A two-helix minibinder against a Trichomonas vaginalis KilA-N domain-containing protein

The surface covered by the binder on this KilA-N domain-containing protein from Trichomonas vaginalis was a patch of strands bordered by short helices and an acidic loop. The binder was a 66-residue miniprotein with two helices. All structures and binding outcomes here came from computation, and none was measured.

Target sequence: MLDEIHRQEREEMENKLEAKDKSIQKRIPRSVPKGKEKNYKYMIYTEELENEEDRDMVMLHLVRRNNKSFYDLAKIYKSDRNWFYRENLPISMTPNEDVKQIVQDTLPQTHYDIKGCTILTFKEDLPLLKEKITEYFDNFKQAE

Starting binder sequence: PSREELRRMIEELELKIEIARRMLLRVEREKSPGGSEEEERRERRIRRVLHRLQERLAEVRAELAQ

Modelled complex:
Amino acid sequence: MLDEIHRQEREEMENKLEAKDKSIQKRIPRSVPKGKEKNYKYMIYTEELENEEDRDMVMLHLVRRNNKSFYDLAKIYKSDRNWFYRENLPISMTPNEDVKQIVQDTLPQTHYDIKGCTILTFKEDLPLLKEKITEYFDNFKQAE
Amino acid sequence: PSREELRRMIEELELKIEIARRMLLRVEREKSPGGSEEEERRERRIRRVLHRLQERLAEVRAELAQ
């Protein structure tokens, strides 16, 4: 009796996670014609929550933009909200999915949550995340 | 702010609230019996964030209804 209720709850949660995963996978960018493979910029920027007691937590926003659409982010890019930035990235790279995987591989599940391109985490976890993300991007460029 | 800006703010707040609620649920499920001080502090921080987001959402909804 209780086992059937827990089984139904697990199945419902698994169905919701599967649907979310399929939605994320459909966001993979299309291929770009040859000669334009290094036209993309990637930024992770911060959002501080409103009150001082909540300054221990931060939201990270993951954005990939081509050179034309990056203008909308110019103010953030020049501010202290710009936490991580790379440019001249090939379109074949999947930085949002790879960064989300790094967060999941680096932090305990009680330290974060992720929906779409938004991550909620603790400010004290940011130095470790930046180290791992930097290693990923630096190693990717060397292997090219 | 315009009515469209208020609606966009509502959508953004609802997303943040969902993220915070799921994180809180996970923290509560994974608590040790008796709880550690660090686990309790993490839970309190998430609850404060969630509460402030819900208050802000109520304020924006009230402004839109005017």

Each trial was built on, and compared with, the best design so far, called the incumbent. Substitutions always refer to the binder.

Trial 1 combined E18->R in the first helix with R48->K and R52->K in the second, and predicted binding was sharply reduced. Binder E18 had formed a salt bridge with target K115, binder R52 had rested on target N51, and binder R48 had only grazed the acidic loop. The variant had no reliable pose. Repulsion between the new arginine and target K115 was a plausible cause, though it was not tested alone.

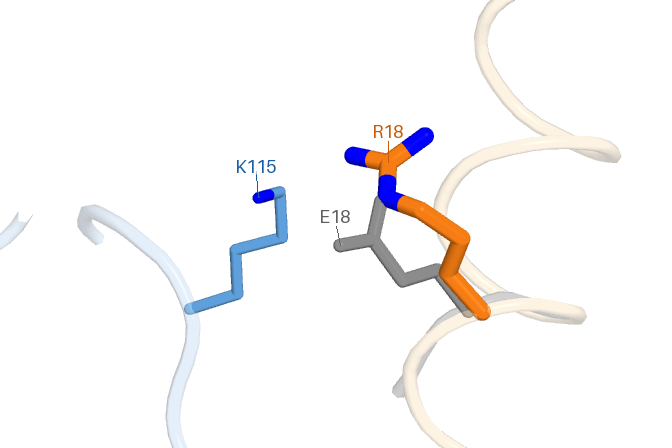
E18->R near target K115, overlaid on the earlier pose, with old side chains gray, new ones orange and target residues blue in all close-ups. Throughout, dashed lines are the polar contacts of just the one model drawn; the text goes by what most predictions agree on, which may be fewer bonds.

Trial 2 made V27->H in the first helix, and computed binding went down steeply. Both side chains lay against target T110, so the contacts explained little. The larger, polar ring may have fitted poorly there, and binder E38 also came close to the like-charged target E124.

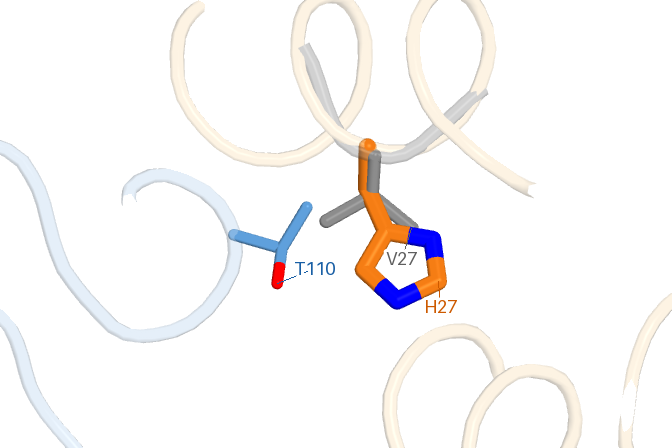
V27->H beside target T110.

In trial 3, I46->M in the second helix had a negative predicted effect. Isoleucine had packed against target M57 and F122, whereas methionine reached only M57. A branched, less flexible side chain seemed to suit this hydrophobic patch better.

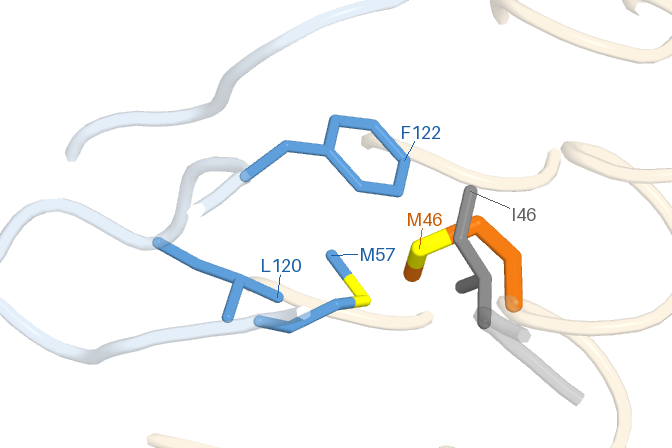
I46->M with target M57, L120 and F122.

Trial 4 brought together R29->M, R42->G and I46->Y, and predicted binding was greatly reduced. No dependable pose emerged. Binder R29 had made no lasting contact, but binder R42 had hydrogen-bonded to target H111 and lain against F122. Glycine removed that side chain and tends to weaken helices, while tyrosine may have crowded target M57 and F122. The causes could not be separated.

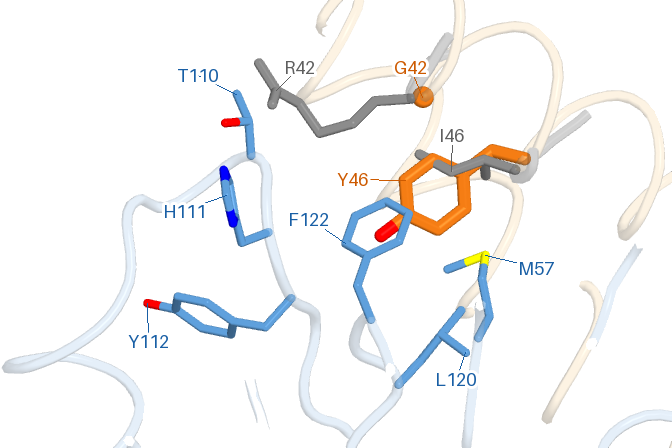
I46->Y and R42->G overlaid on the earlier pose, near target M57, H111 and F122.

With R26->Q in trial 5, computed binding went down. From the first helix, the arginine had hydrogen-bonded to the backbone of target Q109 and Y112 and paired with D113. Glutamine bonded to target Q109 and touched T110 but lost the links to Y112 and D113, suggesting that length and charge both helped.

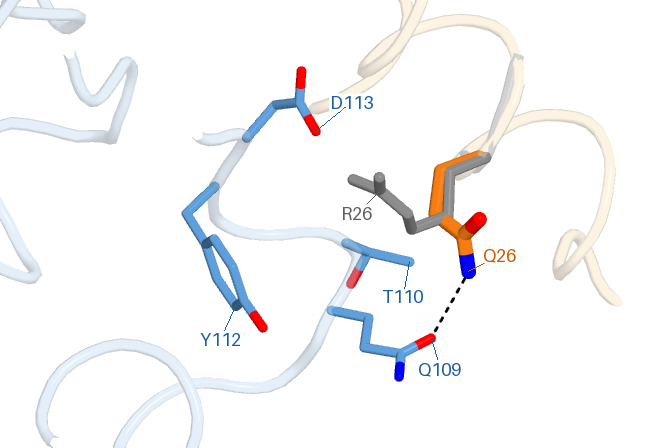
R26->Q among target Q109, T110, Y112 and D113.

Trial 6 introduced L15->F in the first helix, and predicted binding was improved. Leucine had packed against target K115, and phenylalanine kept that contact while also reaching T118. The broader ring probably covered more of the strands' nonpolar surface. This variant replaced the starting design as the incumbent.

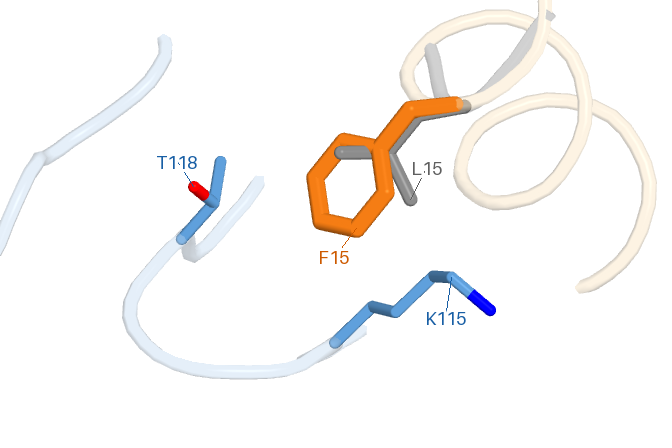
L15->F at target K115 and T118, with the old binder overlaid on the new pose.

Trial 7 combined M9->W, F15->Y and A20->V, all in the first helix, and the predicted effect was strongly negative. Binder position 9 stayed off the target, the tyrosine added hydrogen bonds to target T118 and the K115 backbone, and the valine pressed on target L120, which alanine had only brushed. Binder R45 lost contact with target M57. Crowding or the cost of burying a hydroxyl may have outweighed the added contacts, but neither was isolated.

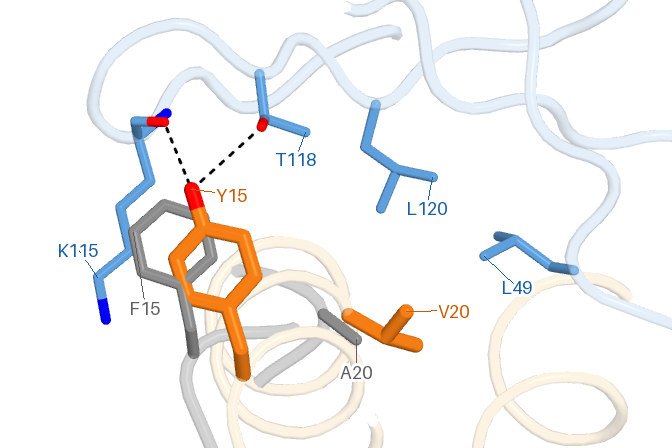
F15->Y and A20->V with target K115, T118 and L120.

Trial 8 made E12->D, M23->L and E28->T in the first helix, and computed binding went up. Binder M23 had touched target M57, H111, Y112, D113, L120 and F122, while leucine settled against T110, Y112 and L120. Binder D12 lay near the like-charged target E47, and position 28 had no stable contact before or after. The contacts did not explain the gain, and all three substitutions were carried forward together.

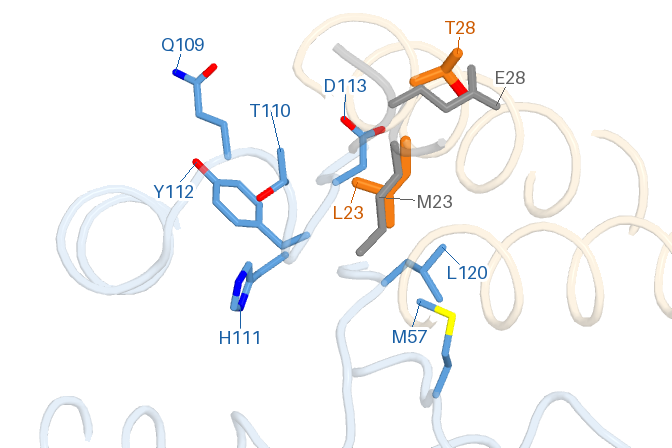
M23->L and E28->T, with target residues including T110, Y112 and L120.

In trial 9, K16->R in the first helix left predicted binding unchanged. Either side chain formed a salt bridge with target E47 and lay along M59, so they appeared interchangeable. The incumbent kept lysine.

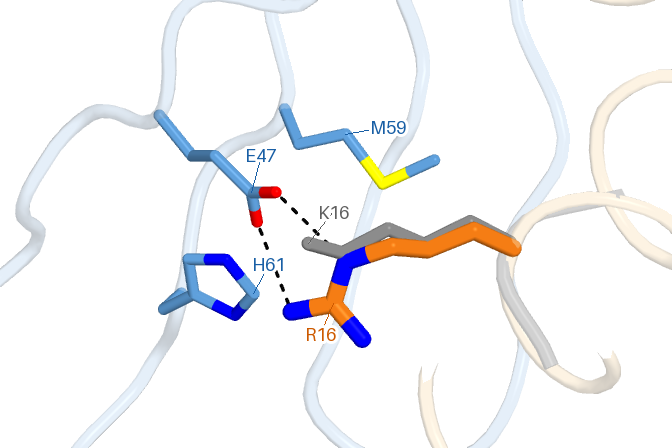
K16->R with target E47, M59 and H61.

Trial 10 reversed a charge with R52->E, and the predicted effect was neutral. Glutamate still rested on target N51 and added a hydrogen bond to its backbone. Charge seemed to matter little here despite the acidic loop, and arginine stayed.

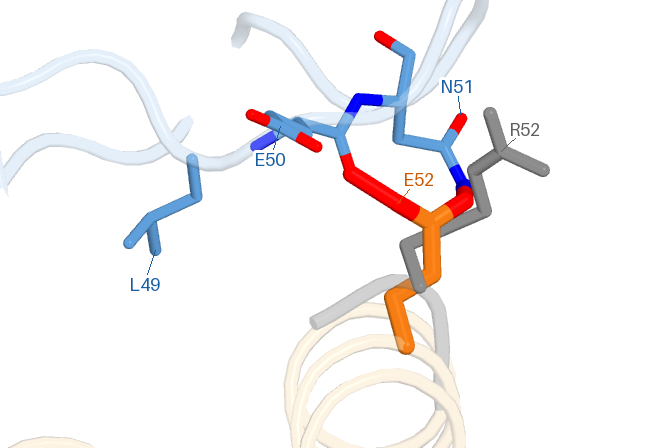
R52->E beside target L49, E50 and N51.

After E4->Y in trial 11, computed binding held level. Neither residue, near the start of the first helix, made lasting contact with the target, and the substitution was dropped.

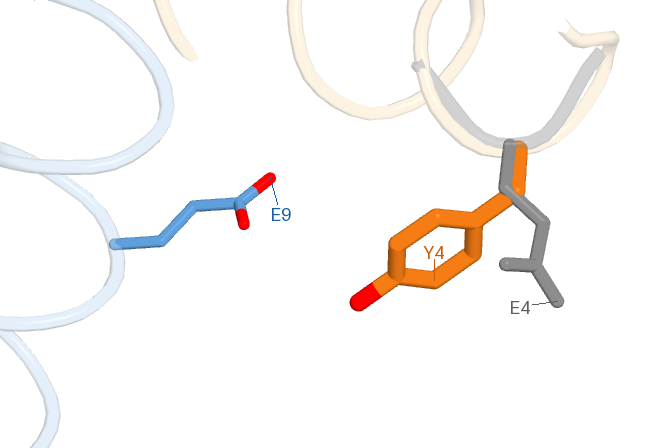
E4->Y and target E9, with the old binder overlaid on the new pose.

Trial 12 combined F15->L, A20->G and R41->I, and predicted binding was reduced. Leucine gave up the contact with target T118, consistent with trial 6. Isoleucine lost the salt bridge from the second helix to target E124, and glycine, still barely reaching target L120, may have loosened the first helix. Any of these could have contributed.

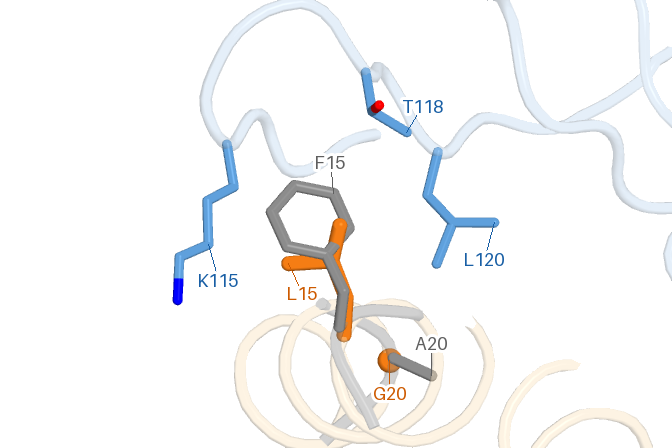
F15->L and A20->G with target K115, T118 and L120.

Trial 13 tested E11->A, which had no appreciable predicted effect. The glutamate, in the first helix, had only skimmed target D3, so alanine had little to lose. The incumbent stood.

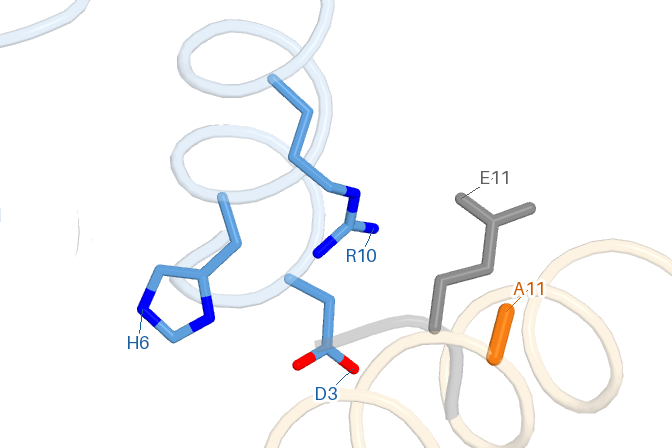
E11->A with target D3, H6 and R10.

Trial 14 made R45->I in the second helix, and the predicted effect was positive. Arginine had formed salt bridges with target D56 and E124 and a hydrogen bond to the D56 backbone. Isoleucine gave these up, kept the packing on D56 and F122, and added M57. Binder R42 also gained contact with target E124 and a salt bridge to D125. Nonpolar packing was apparently worth more here than exposed charge pairs, and the variant became the incumbent.

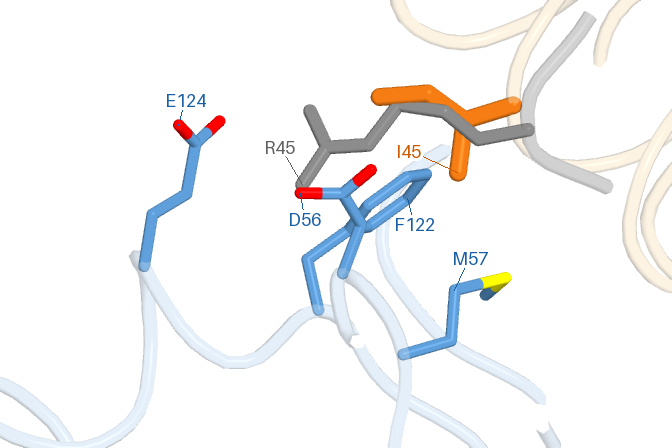
R45->I among target D56, M57, F122 and E124.

In trial 15, R22->K in the first helix left computed binding where it was. Lysine preserved the salt bridge to target D113 and lost the hydrogen bond to the I114 backbone, but also avoided the like charge of K115. Arginine was retained.

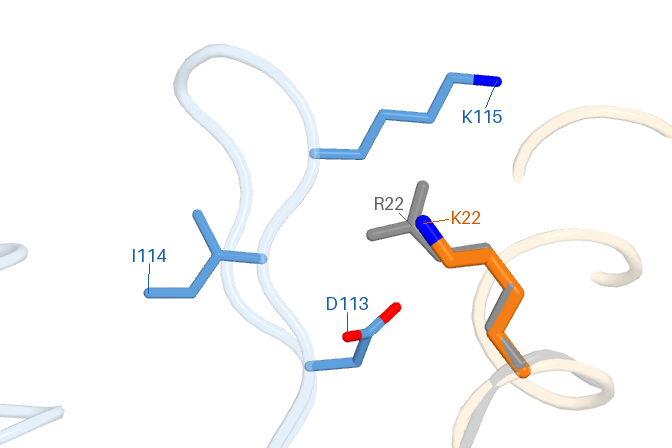
R22->K with target D113, I114 and K115.

Predicted binding was unchanged by I45->V in trial 16. Valine touched the same target residues, D56, M57 and F122, suggesting that a smaller branched hydrophobe was enough. The incumbent kept isoleucine.

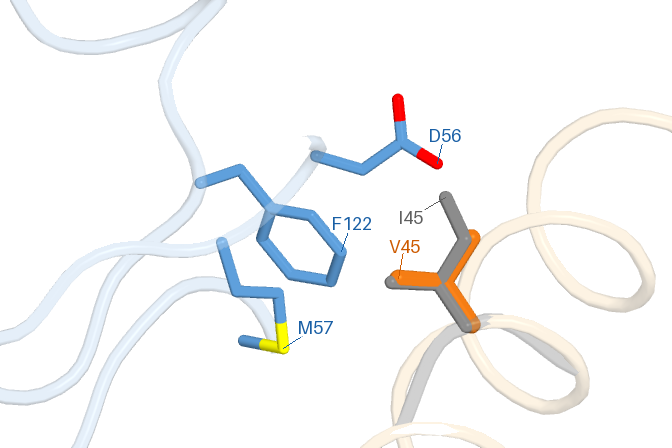
I45->V at target D56, M57 and F122, with the old binder overlaid on the new pose.

Trial 17 made R52->K alone, and the predicted effect was neutral. In this incumbent the arginine paired with target E50 and D54, and lysine paired with target E50 and E52 instead. The substitution was not kept, but its tolerance here made it a less likely cause of the loss in trial 1.

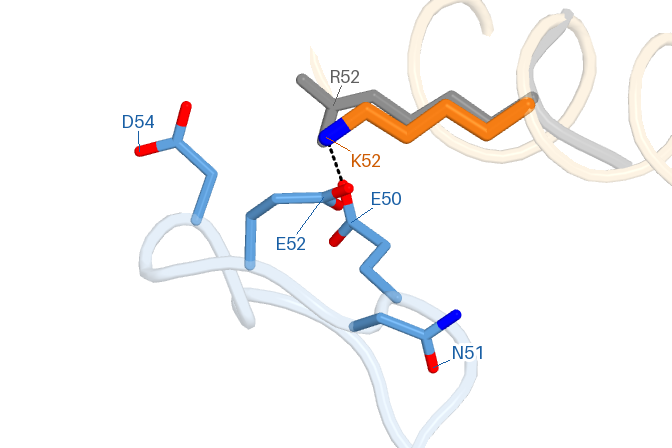
R52->K beside target E50, N51, E52 and D54.

With R22->H in trial 18, computed binding stayed about the same. Histidine packed against target D113 and replaced the salt bridge with a hydrogen bond, so a polar contact seemed sufficient. Arginine again remained.

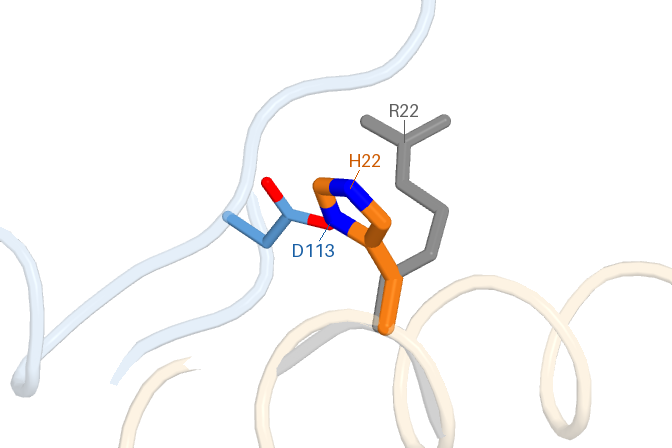
R22->H at target D113, with the old binder overlaid on the new pose.

Trial 19 made I46->D, and predicted binding was severely reduced. The packing against target M57 and F122 gave way to a complex with no trustworthy pose. A charged carboxylate was probably too costly to bury on that hydrophobic patch.

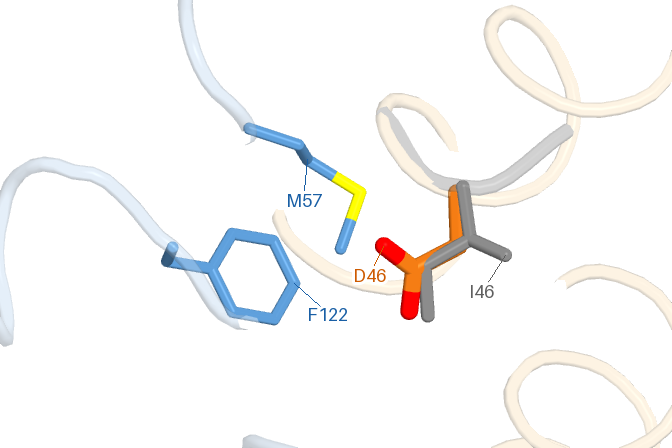
I46->D overlaid on the earlier pose, near target M57 and F122.

The best design overall was the incumbent from trial 14, carrying E12->D, L15->F, M23->L, E28->T and R45->I. Its interface was modelled with confidence, and its predicted binding was greatly improved over the start.

Final binder sequence: PSREELRRMIEDLEFKIEIARRLLLRVTREKSPGGSEEEERRERIIRRVLHRLQERLAEVRAELAQ

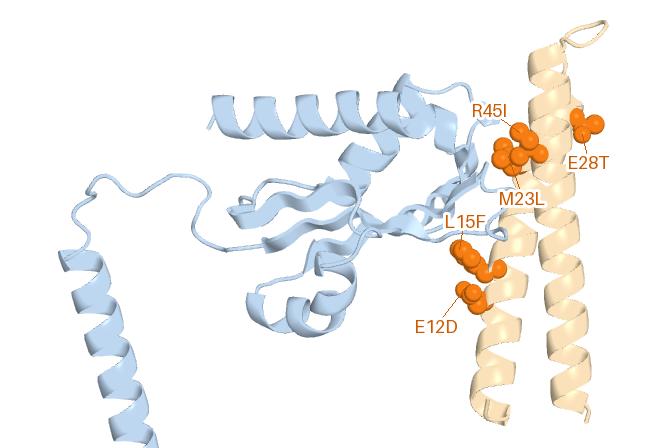
The final complex, with the target pale blue, the binder pale orange and side chains that differ from the start as orange spheres.

Overall, the predictions favored a hydrophobic center with polar contacts around it. Target M57 and F122 were best met by isoleucine at binder position 46 and isoleucine or valine at 45. Phenylalanine at binder 15 covered target K115 and T118, and binder I19 and L23 lay over target L120, though neither of those two was tested alone. Binder 27 favored valine over histidine against target T110. Among the polar contacts, binder 26 favored arginine for target D113 and the nearby backbone, 16 took lysine or arginine for target E47, and 22 accepted arginine, lysine or histidine. Binder positions 4, 11 and 52 tolerated the changes tried.

The predictions argued against aspartate or methionine at binder 46, histidine at 27 and glutamine at 26. On the weaker evidence of combined substitutions, they also favored keeping binder E18 opposite target K115, R41 and R42 near target E124, and alanine at 20, and avoiding tyrosine at 15 or 46.